A binder for this site had to cover greasy side chains and small glycine and alanine residues while also accommodating the lysine, glutamate and arginine beside them. Nonpolar atoms gain from being buried, whereas charges and backbone groups need new partners when their water is stripped away. The target was a NIF system FeS cluster assembly NifU N-terminal domain-containing protein from the Microgenomates group, possibly just one domain of it, and the binder was a nanobody (VHH). All structures and rankings here came from computational prediction, and none from experiment.

Target sequence: MSDLYQEIILNHAGNPRNFGTLTHSTHTLKEANASCGDMVEMQLLIKNGKVQDVKWRGVGCAISTASCSMVSELIKGKPVAFAKKLTEELLLKEMGMNAILPTREKCLLLPLRALQHLP

Starting nanobody: EVQLVESGGGLVQPGGSLRLSCAASGFTYSIDVMAWYRQAPGKGRELVAGIFDNGNADYADSVKGRFTISRDNAKNTLYLQMNSLRPEDTAVYYCAAQSSLYDYGYGARHWGQGTLVTVSS

Predicted structure:
Amino acid sequence: MSDLYQEIILNHAGNPRNFGTLTHSTHTLKEANASCGDMVEMQLLIKNGKVQDVKWRGVGCAISTASCSMVSELIKGKPVAFAKKLTEELLLKEMGMNAILPTREKCLLLPLRALQHLP
Amino acid sequence: EVQLVESGGGLVQPGGSLRLSCAASGFTYSIDVMAWYRQAPGKGRELVAGIFDNGNADYADSVKGRFTISRDNAKNTLYLQMNSLRPEDTAVYYCAAQSSLYDYGYGARHWGQGTLVTVSS
Repeated sequence: MSDLYQEIILNHAGNPRNFGTLTHSTHTLKEANASCGDMVEMQLLIKNGKVQDVKWRGVGCAISTASCSMVSELIKGKPVAFAKKLTEELLLKEMGMNAILPTREKCLLLPLRALQHLP
Repeated sequence: EVQLVESGGGLVQPGGSLRLSCAASGFTYSIDVMAWYRQAPGKGRELVAGIFDNGNADYADSVKGRFTISRDNAKNTLYLQMNSLRPEDTAVYYCAAQSSLYDYGYGARHWGQGTLVTVSS
């Protein structure tokens, strides 16, 4: 059975977008999930209320890696308000998923939780 | 051949301290992130603390304020200072390292064989 969501997750996990560090960042965000074994550092360049650039790095499972990769693409060029209002539902839709096991939900939400630290 | 070798585990009384070390060798690229994980008997492996090559660190809530992670980038050595130890800290502690998410993606993480920490009540 060919699962589109598996292909999307594997592509982003194997080819993470915006991976790295951002030397002129204005904001650095961190989050970790002990039970999932995930951690992320997200660096943003925010000017005039917009996320002008973003880089991230970390360790995690395929789901958290793919989530960080996809979220970084979604918020680039967008208002900070949009980034802070990203929902699990939107992220699941972007991954081609209907639902996620409760035990894996923290992996998916890792970058969203990091973004909640923005003022 | 990539190797991670942990040391410093042992038996300690509640309230005591231990310092764990992990020596990394065989990496052909710089190590972006190093971390300590632990696994108690019958439980899953959990993240304790991690540290990036720039010194940025994060901790599990259960160890914040008691444990300090550090690394020596020149030696590719990771440390964990564990203070105010409790019986629930009893576990096998594993060192993990990742050169780049790109090079190894999801699941391409290197692990040590572990060092046992026992905190007897």

Residues were numbered sequentially along each chain, without an antibody scheme. Every mutation was in the binder, and each mutant was built on and compared with the incumbent, the best design up to that point.

At the start, the binder's framework residues Y37 and L47 hydrogen-bonded to the backbone of target G37 and A34, respectively. In CDR2, F52 lay against target M39, E41, R57 and G58. Around it, D53 formed a salt bridge with target R57, N54 and N56 hydrogen-bonded to target E41, and the backbone of A57 to target K30. V33 in CDR1 and Q98 in CDR3 met target V59. Further along CDR3, L101 rested on target F19, and Y106 on target A13, G14 and A62.

The first mutant, Y104P, replaced a CDR3 tyrosine that had no consistent contact with the target. It ranked far worse than the start, and no reliable bound arrangement emerged. Lost contacts could not explain this. Proline restricts the backbone, so it may have altered the loop in a way this design could not absorb.

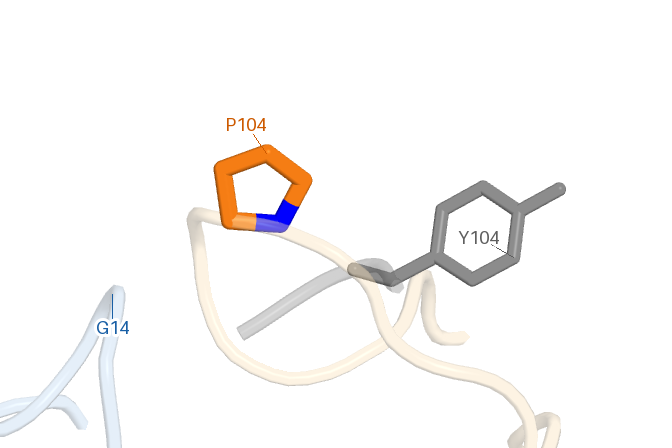
Y104P is shown near target G14, with the mutant laid onto the earlier design's pose, the old side chain in gray, the new one in orange and the target in blue. Each close-up shows one of several predicted models, with close polar atoms joined by dashes; the text goes by what most predictions agree on, which may be fewer bonds.

D58H and S100I were made together. D58, in CDR2, grazed target K30, E31, A32 and M39, while S100, in CDR3, just reached target F19. The pair ranked far worse, and the mutant could not be placed confidently on the target. Either the histidine ring or the branched isoleucine might have fitted poorly.

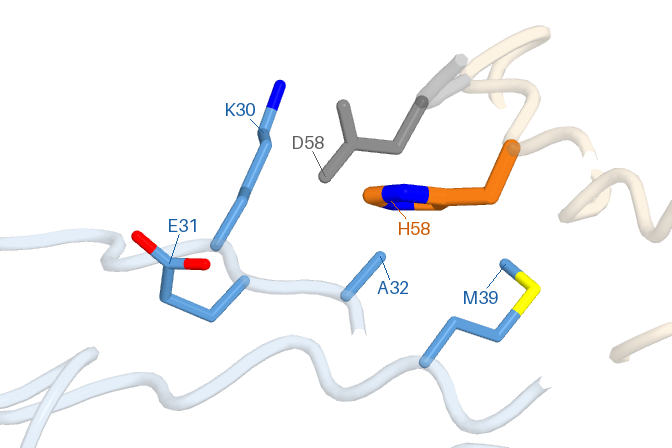
D58H is shown with target K30, E31, A32 and M39.

Another mutant combined G50Y, at a CDR2 glycine in faint contact with target M39, and S100V, at the serine beside target F19. Its ranking was far worse. No dependable complex was predicted. A tyrosine in place of a single hydrogen could have crowded the interface, although the valine could not be excluded as a cause.

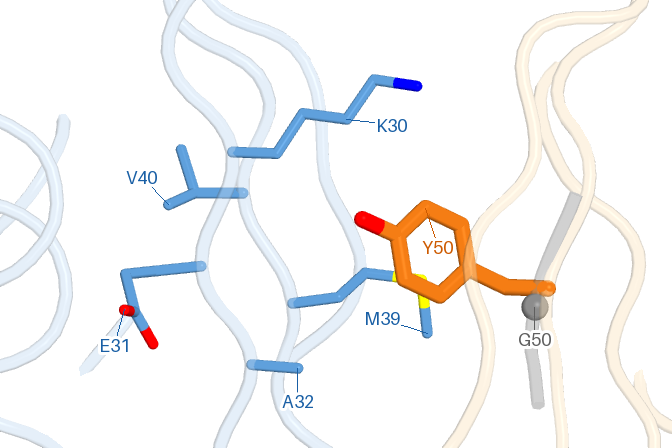
G50Y is shown with target K30, E31, A32, M39 and V40.

G107S and R109Y both lay in CDR3. G107 had no persistent partner, and R109 brushed target G37, V59 and G60. This mutant ranked far worse and had no convincing placement. Losing glycine's flexibility or exchanging a long cation for a rigid ring might each have mattered, but their effects were not separated.

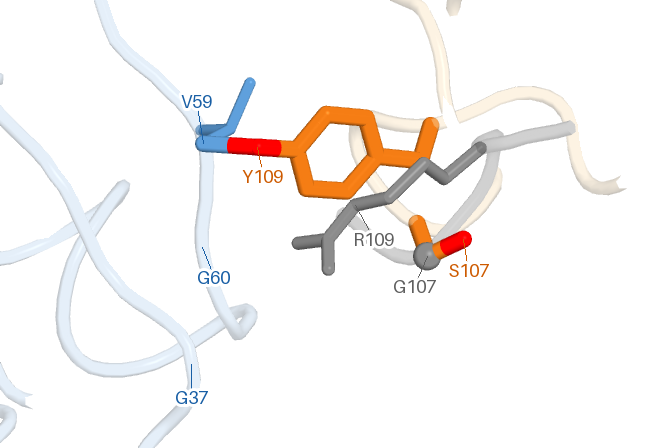
R109Y and G107S are shown with target G37, V59 and G60.

D58G, on its own, removed the side chain that lightly touched target K30, E31, A32 and M39. The result ranked far worse than the start, which remained the incumbent. With no trustworthy complex to inspect, the likely reading was that glycine left a gap or loosened the binder's backbone.

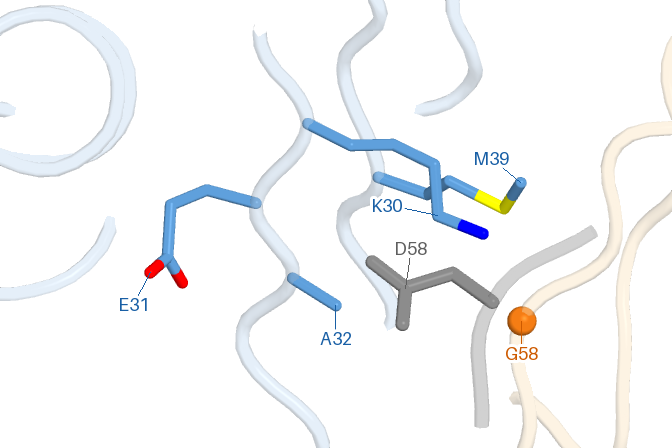
D58G is shown beside target K30, E31, A32 and M39.

D58V replaced the same aspartate, in its loose contact with those target residues, with valine. It ranked far better and became the incumbent. The valine sat snugly against target K30, E31, A32 and M39, and binder N56 gained a hydrogen bond to target K30. A carboxylate is costly to bury, particularly near a glutamate, whereas valine can nestle against methionine, alanine and the hydrocarbon stems of charged side chains. Since glycine had also removed the charge, the benefit probably depended on filling the space with a compact nonpolar group.

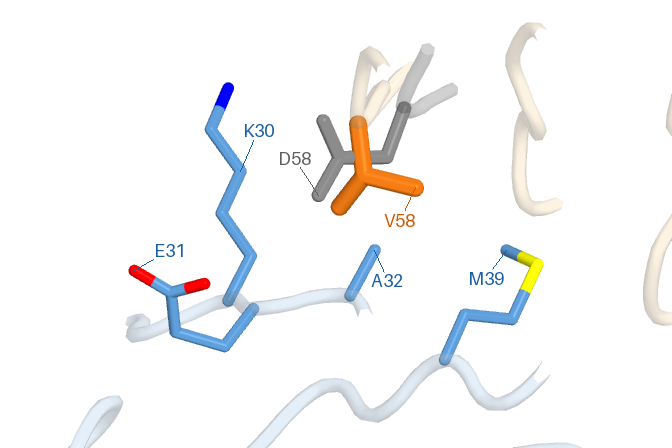
D58V is shown beside target K30, E31, A32 and M39.

With V58 carried forward, F52W enlarged the CDR2 ring that lay across target M39, V40, E41, R57 and G58. The ranking stayed about level, so phenylalanine was retained. Tryptophan kept all those contacts except G58. Binder Y106 gained contact with target F19 and a hydrogen bond to the backbone of target G58, while binder N56 lost its bond to target K30. The patch apparently had room for a larger aromatic but offered no net reward for it.

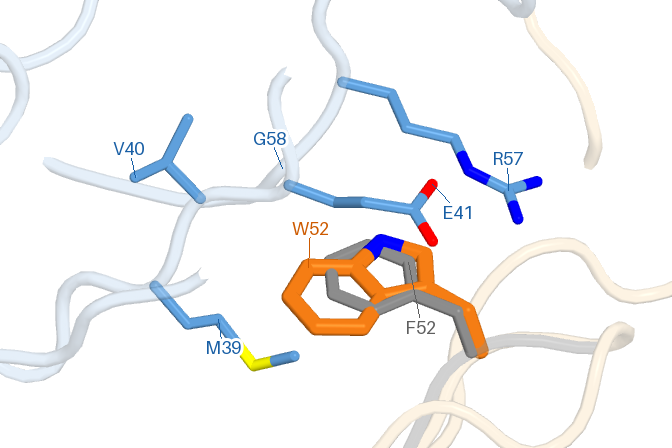
F52W is shown with target M39, V40, E41, R57 and G58.

F52S put a small hydroxyl-bearing side chain in place of the ring covering that same patch. This mutant ranked far worse, and its position on the target could not be settled. Serine was presumably too short and polar to cover target M39 and the stems of target E41 and R57.

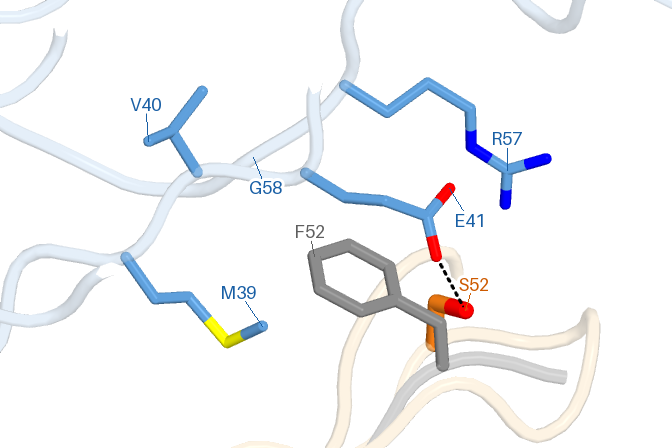
F52S is shown with target M39, V40, E41, R57 and G58.

V33I and Q98K came as a pair. In the incumbent, V33 of CDR1 leaned on target M39, and Q98 of CDR3 only skimmed target G58 and V59. The mutant ranked better, and both mutations joined D58V in the new incumbent. I33 reached target G58 as well as M39, while K98 lay against target V59 and hydrogen-bonded to the backbone of target G58. Binder F52 gave up its own contact with that glycine. The longer side chains plausibly fitted this target strand more closely, though neither could be credited individually.

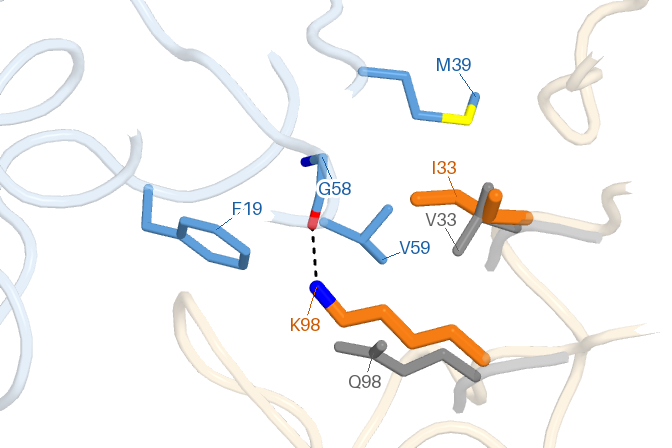
V33I and Q98K are shown with target F19, M39, G58 and V59.

Y106L exchanged a CDR3 tyrosine, then resting on target C61, for leucine. It ranked about the same and was not adopted. Leucine made only glancing contact with target G60, C61, A62 and T65, and binder K98 lost its hydrogen bond to target G58. Neither the tyrosine ring nor that bond therefore seemed essential.

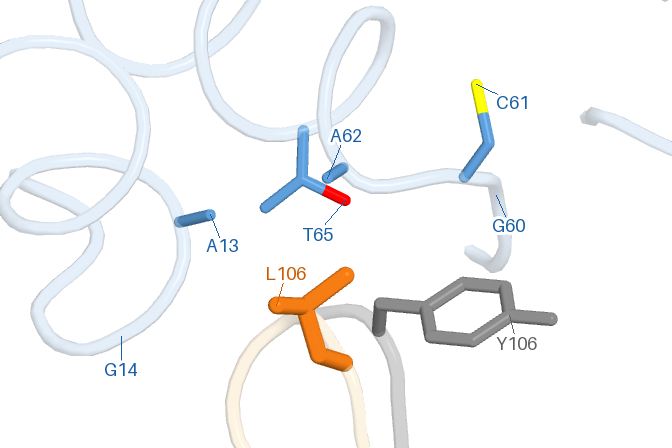
Y106L is shown with target A13, G14, G60, C61, A62 and T65.

F52L changed the phenylalanine that now contacted target M39, V40, E41 and R57. The mutant ranked worse. Leucine kept the other partners but lost target V40. Elsewhere, binder I33 gained contact with target R57, and binder L47 no longer pressed against target A34. Taken with tryptophan and serine, this suggested that a nonpolar side chain did part of the job and a broad, flat ring did it more fully.

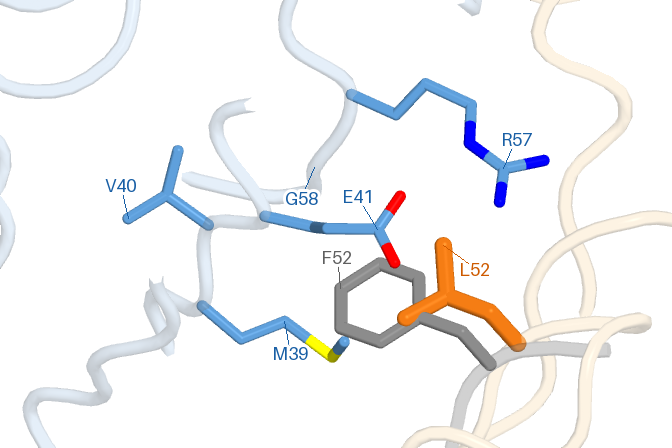
F52L is shown with target M39, V40, E41, R57 and G58.

G50I and F52D altered both the glycine at the edge of target M39 and the ring spanning target M39, V40, E41 and R57. Together they ranked far worse, leaving no credible model of the complex. Aspartate would have removed the ring and brought a negative charge near target E41, while isoleucine might have caused crowding. Either could have been enough.

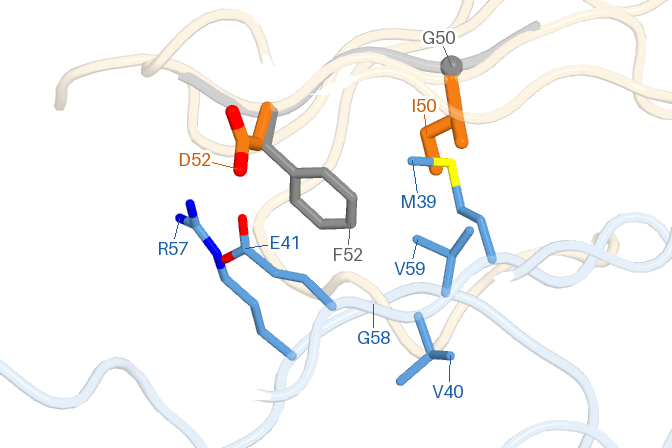
F52D and G50I are shown with target M39, V40, E41, R57, G58 and V59, with the mutant laid onto the earlier design's pose.

G50F was paired with G105S. Binder G50 only just met target M39, and G105, in CDR3, lightly touched target P16, F19 and T65. The ranking came out far worse. F50 lay against target E31, A32 and M39, S105 had no stable contact, and binder L101 reached target G20. However, binder L47 lost its packing against target G37, binder F52 against target M39, and binder V58 against target A32. The new ring may have made its contacts by displacing its neighbors, although a contribution from the serine remained possible.

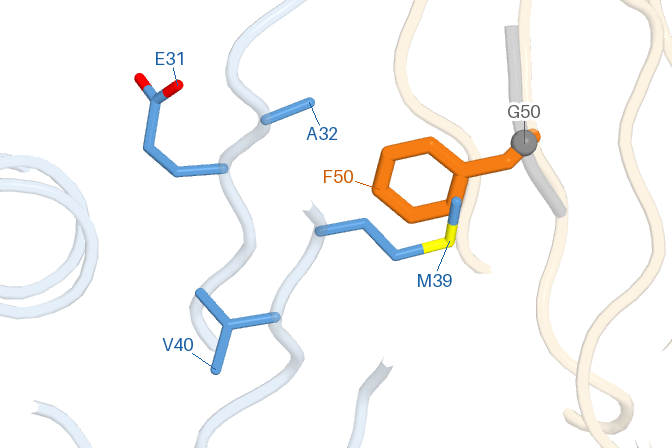
G50F is shown with target E31, A32, M39 and V40.

R109K substituted lysine for the CDR3 arginine, which in this incumbent lay along target V59. The ranking was essentially unchanged, and arginine stayed. Lysine found no lasting partner, while binder I33 picked up target R57. The arginine's contact thus appeared dispensable, at least with the positive charge preserved.

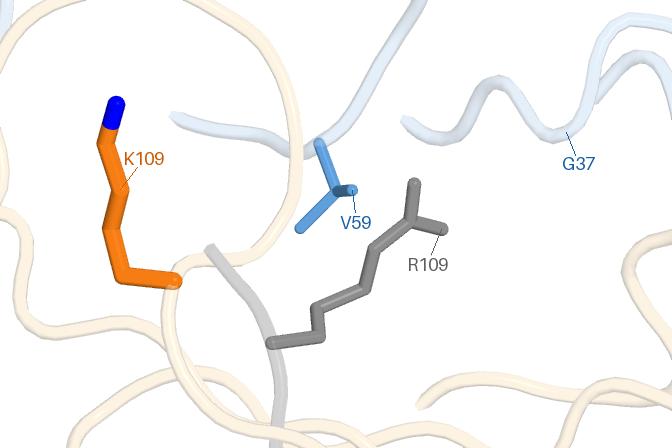
R109K is shown with target G37 and V59.

G105I added a branched side chain at the CDR3 glycine that grazed target P16, F19 and T65. It ranked about even with the incumbent and was not kept. Isoleucine made no consistent contact. The salt bridge from binder D32 to target R57 disappeared, as did the hydrogen bond from binder K98 to target G58. This part of the loop seemed to tolerate bulk without putting it to use.

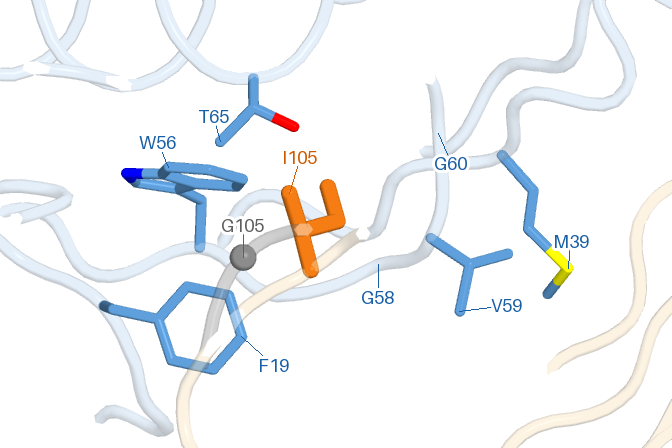
G105I is shown with target F19, M39, W56, G58, V59, G60 and T65.

Y104P was then made in the incumbent carrying V33I, D58V and Q98K, where the tyrosine brushed target P16 and F19. The mutant ranked better and took over as incumbent. Proline settled against target F19 and binder L101 against target G20, although binder K98 lost its hydrogen bond to target G58. Proline rings often stack well on aromatic faces, which may explain the gain. Yet the same mutation had ranked far worse in the starting design. The intervening mutations perhaps anchored the binder, or positioned CDR3, so that a stiffer loop became useful.

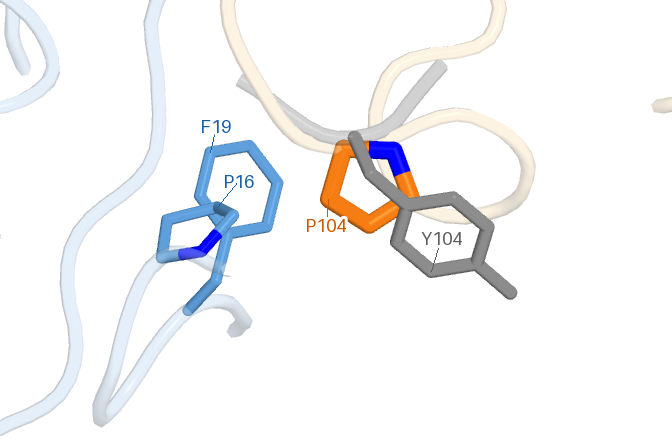
Y104P is shown with target P16 and F19.

G50L, made with P104 in place, replaced the CDR2 glycine that scarcely reached target M39. It ranked far worse, and no reliable complex was obtained. Here there was no second mutation to share the blame. As every mutant with a large residue at this position had fared similarly, glycine probably served by leaving room for the surrounding residues to close onto the target.

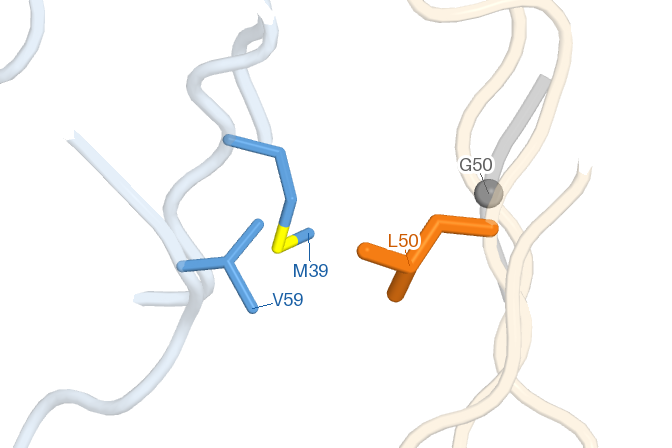
G50L is shown with target M39 and V59.

The best design overall carried V33I, D58V, Q98K and Y104P. It ranked far better than the start, and its interface was predicted with confidence.

Final nanobody: EVQLVESGGGLVQPGGSLRLSCAASGFTYSIDIMAWYRQAPGKGRELVAGIFDNGNAVYADSVKGRFTISRDNAKNTLYLQMNSLRPEDTAVYYCAAKSSLYDPGYGARHWGQGTLVTVSS

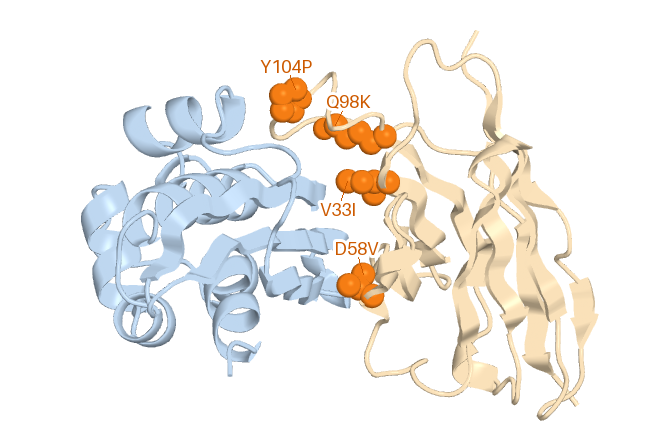
The whole final complex is shown with the target in pale blue, the binder in pale orange and the side chains that differ from the start as orange spheres.

The predictions favored, above all, a close nonpolar fit around target M39. On the binder, that meant valine at 58, an aromatic ring at 52, where phenylalanine and tryptophan ranked alike, and glycine at 50. Polar contacts surrounded this core in the final model: binder D32 and D53 paired with target R57, binder N54 and N56 with target E41, and framework Y37 and L47 with the target backbone. Those positions were never mutated, so their individual worth remained unknown.

Beside the core, the predictions favored binder I33 and K98 together against target G58 and V59, and proline at 104 against target F19 once the other three mutations were present. Binder positions 105, 106 and 109 each tolerated a single substitution without benefit. The choices to avoid, for predicted binding, were bulk at 50, a smaller nonaromatic residue at 52, especially a polar one, and aspartate or glycine at 58.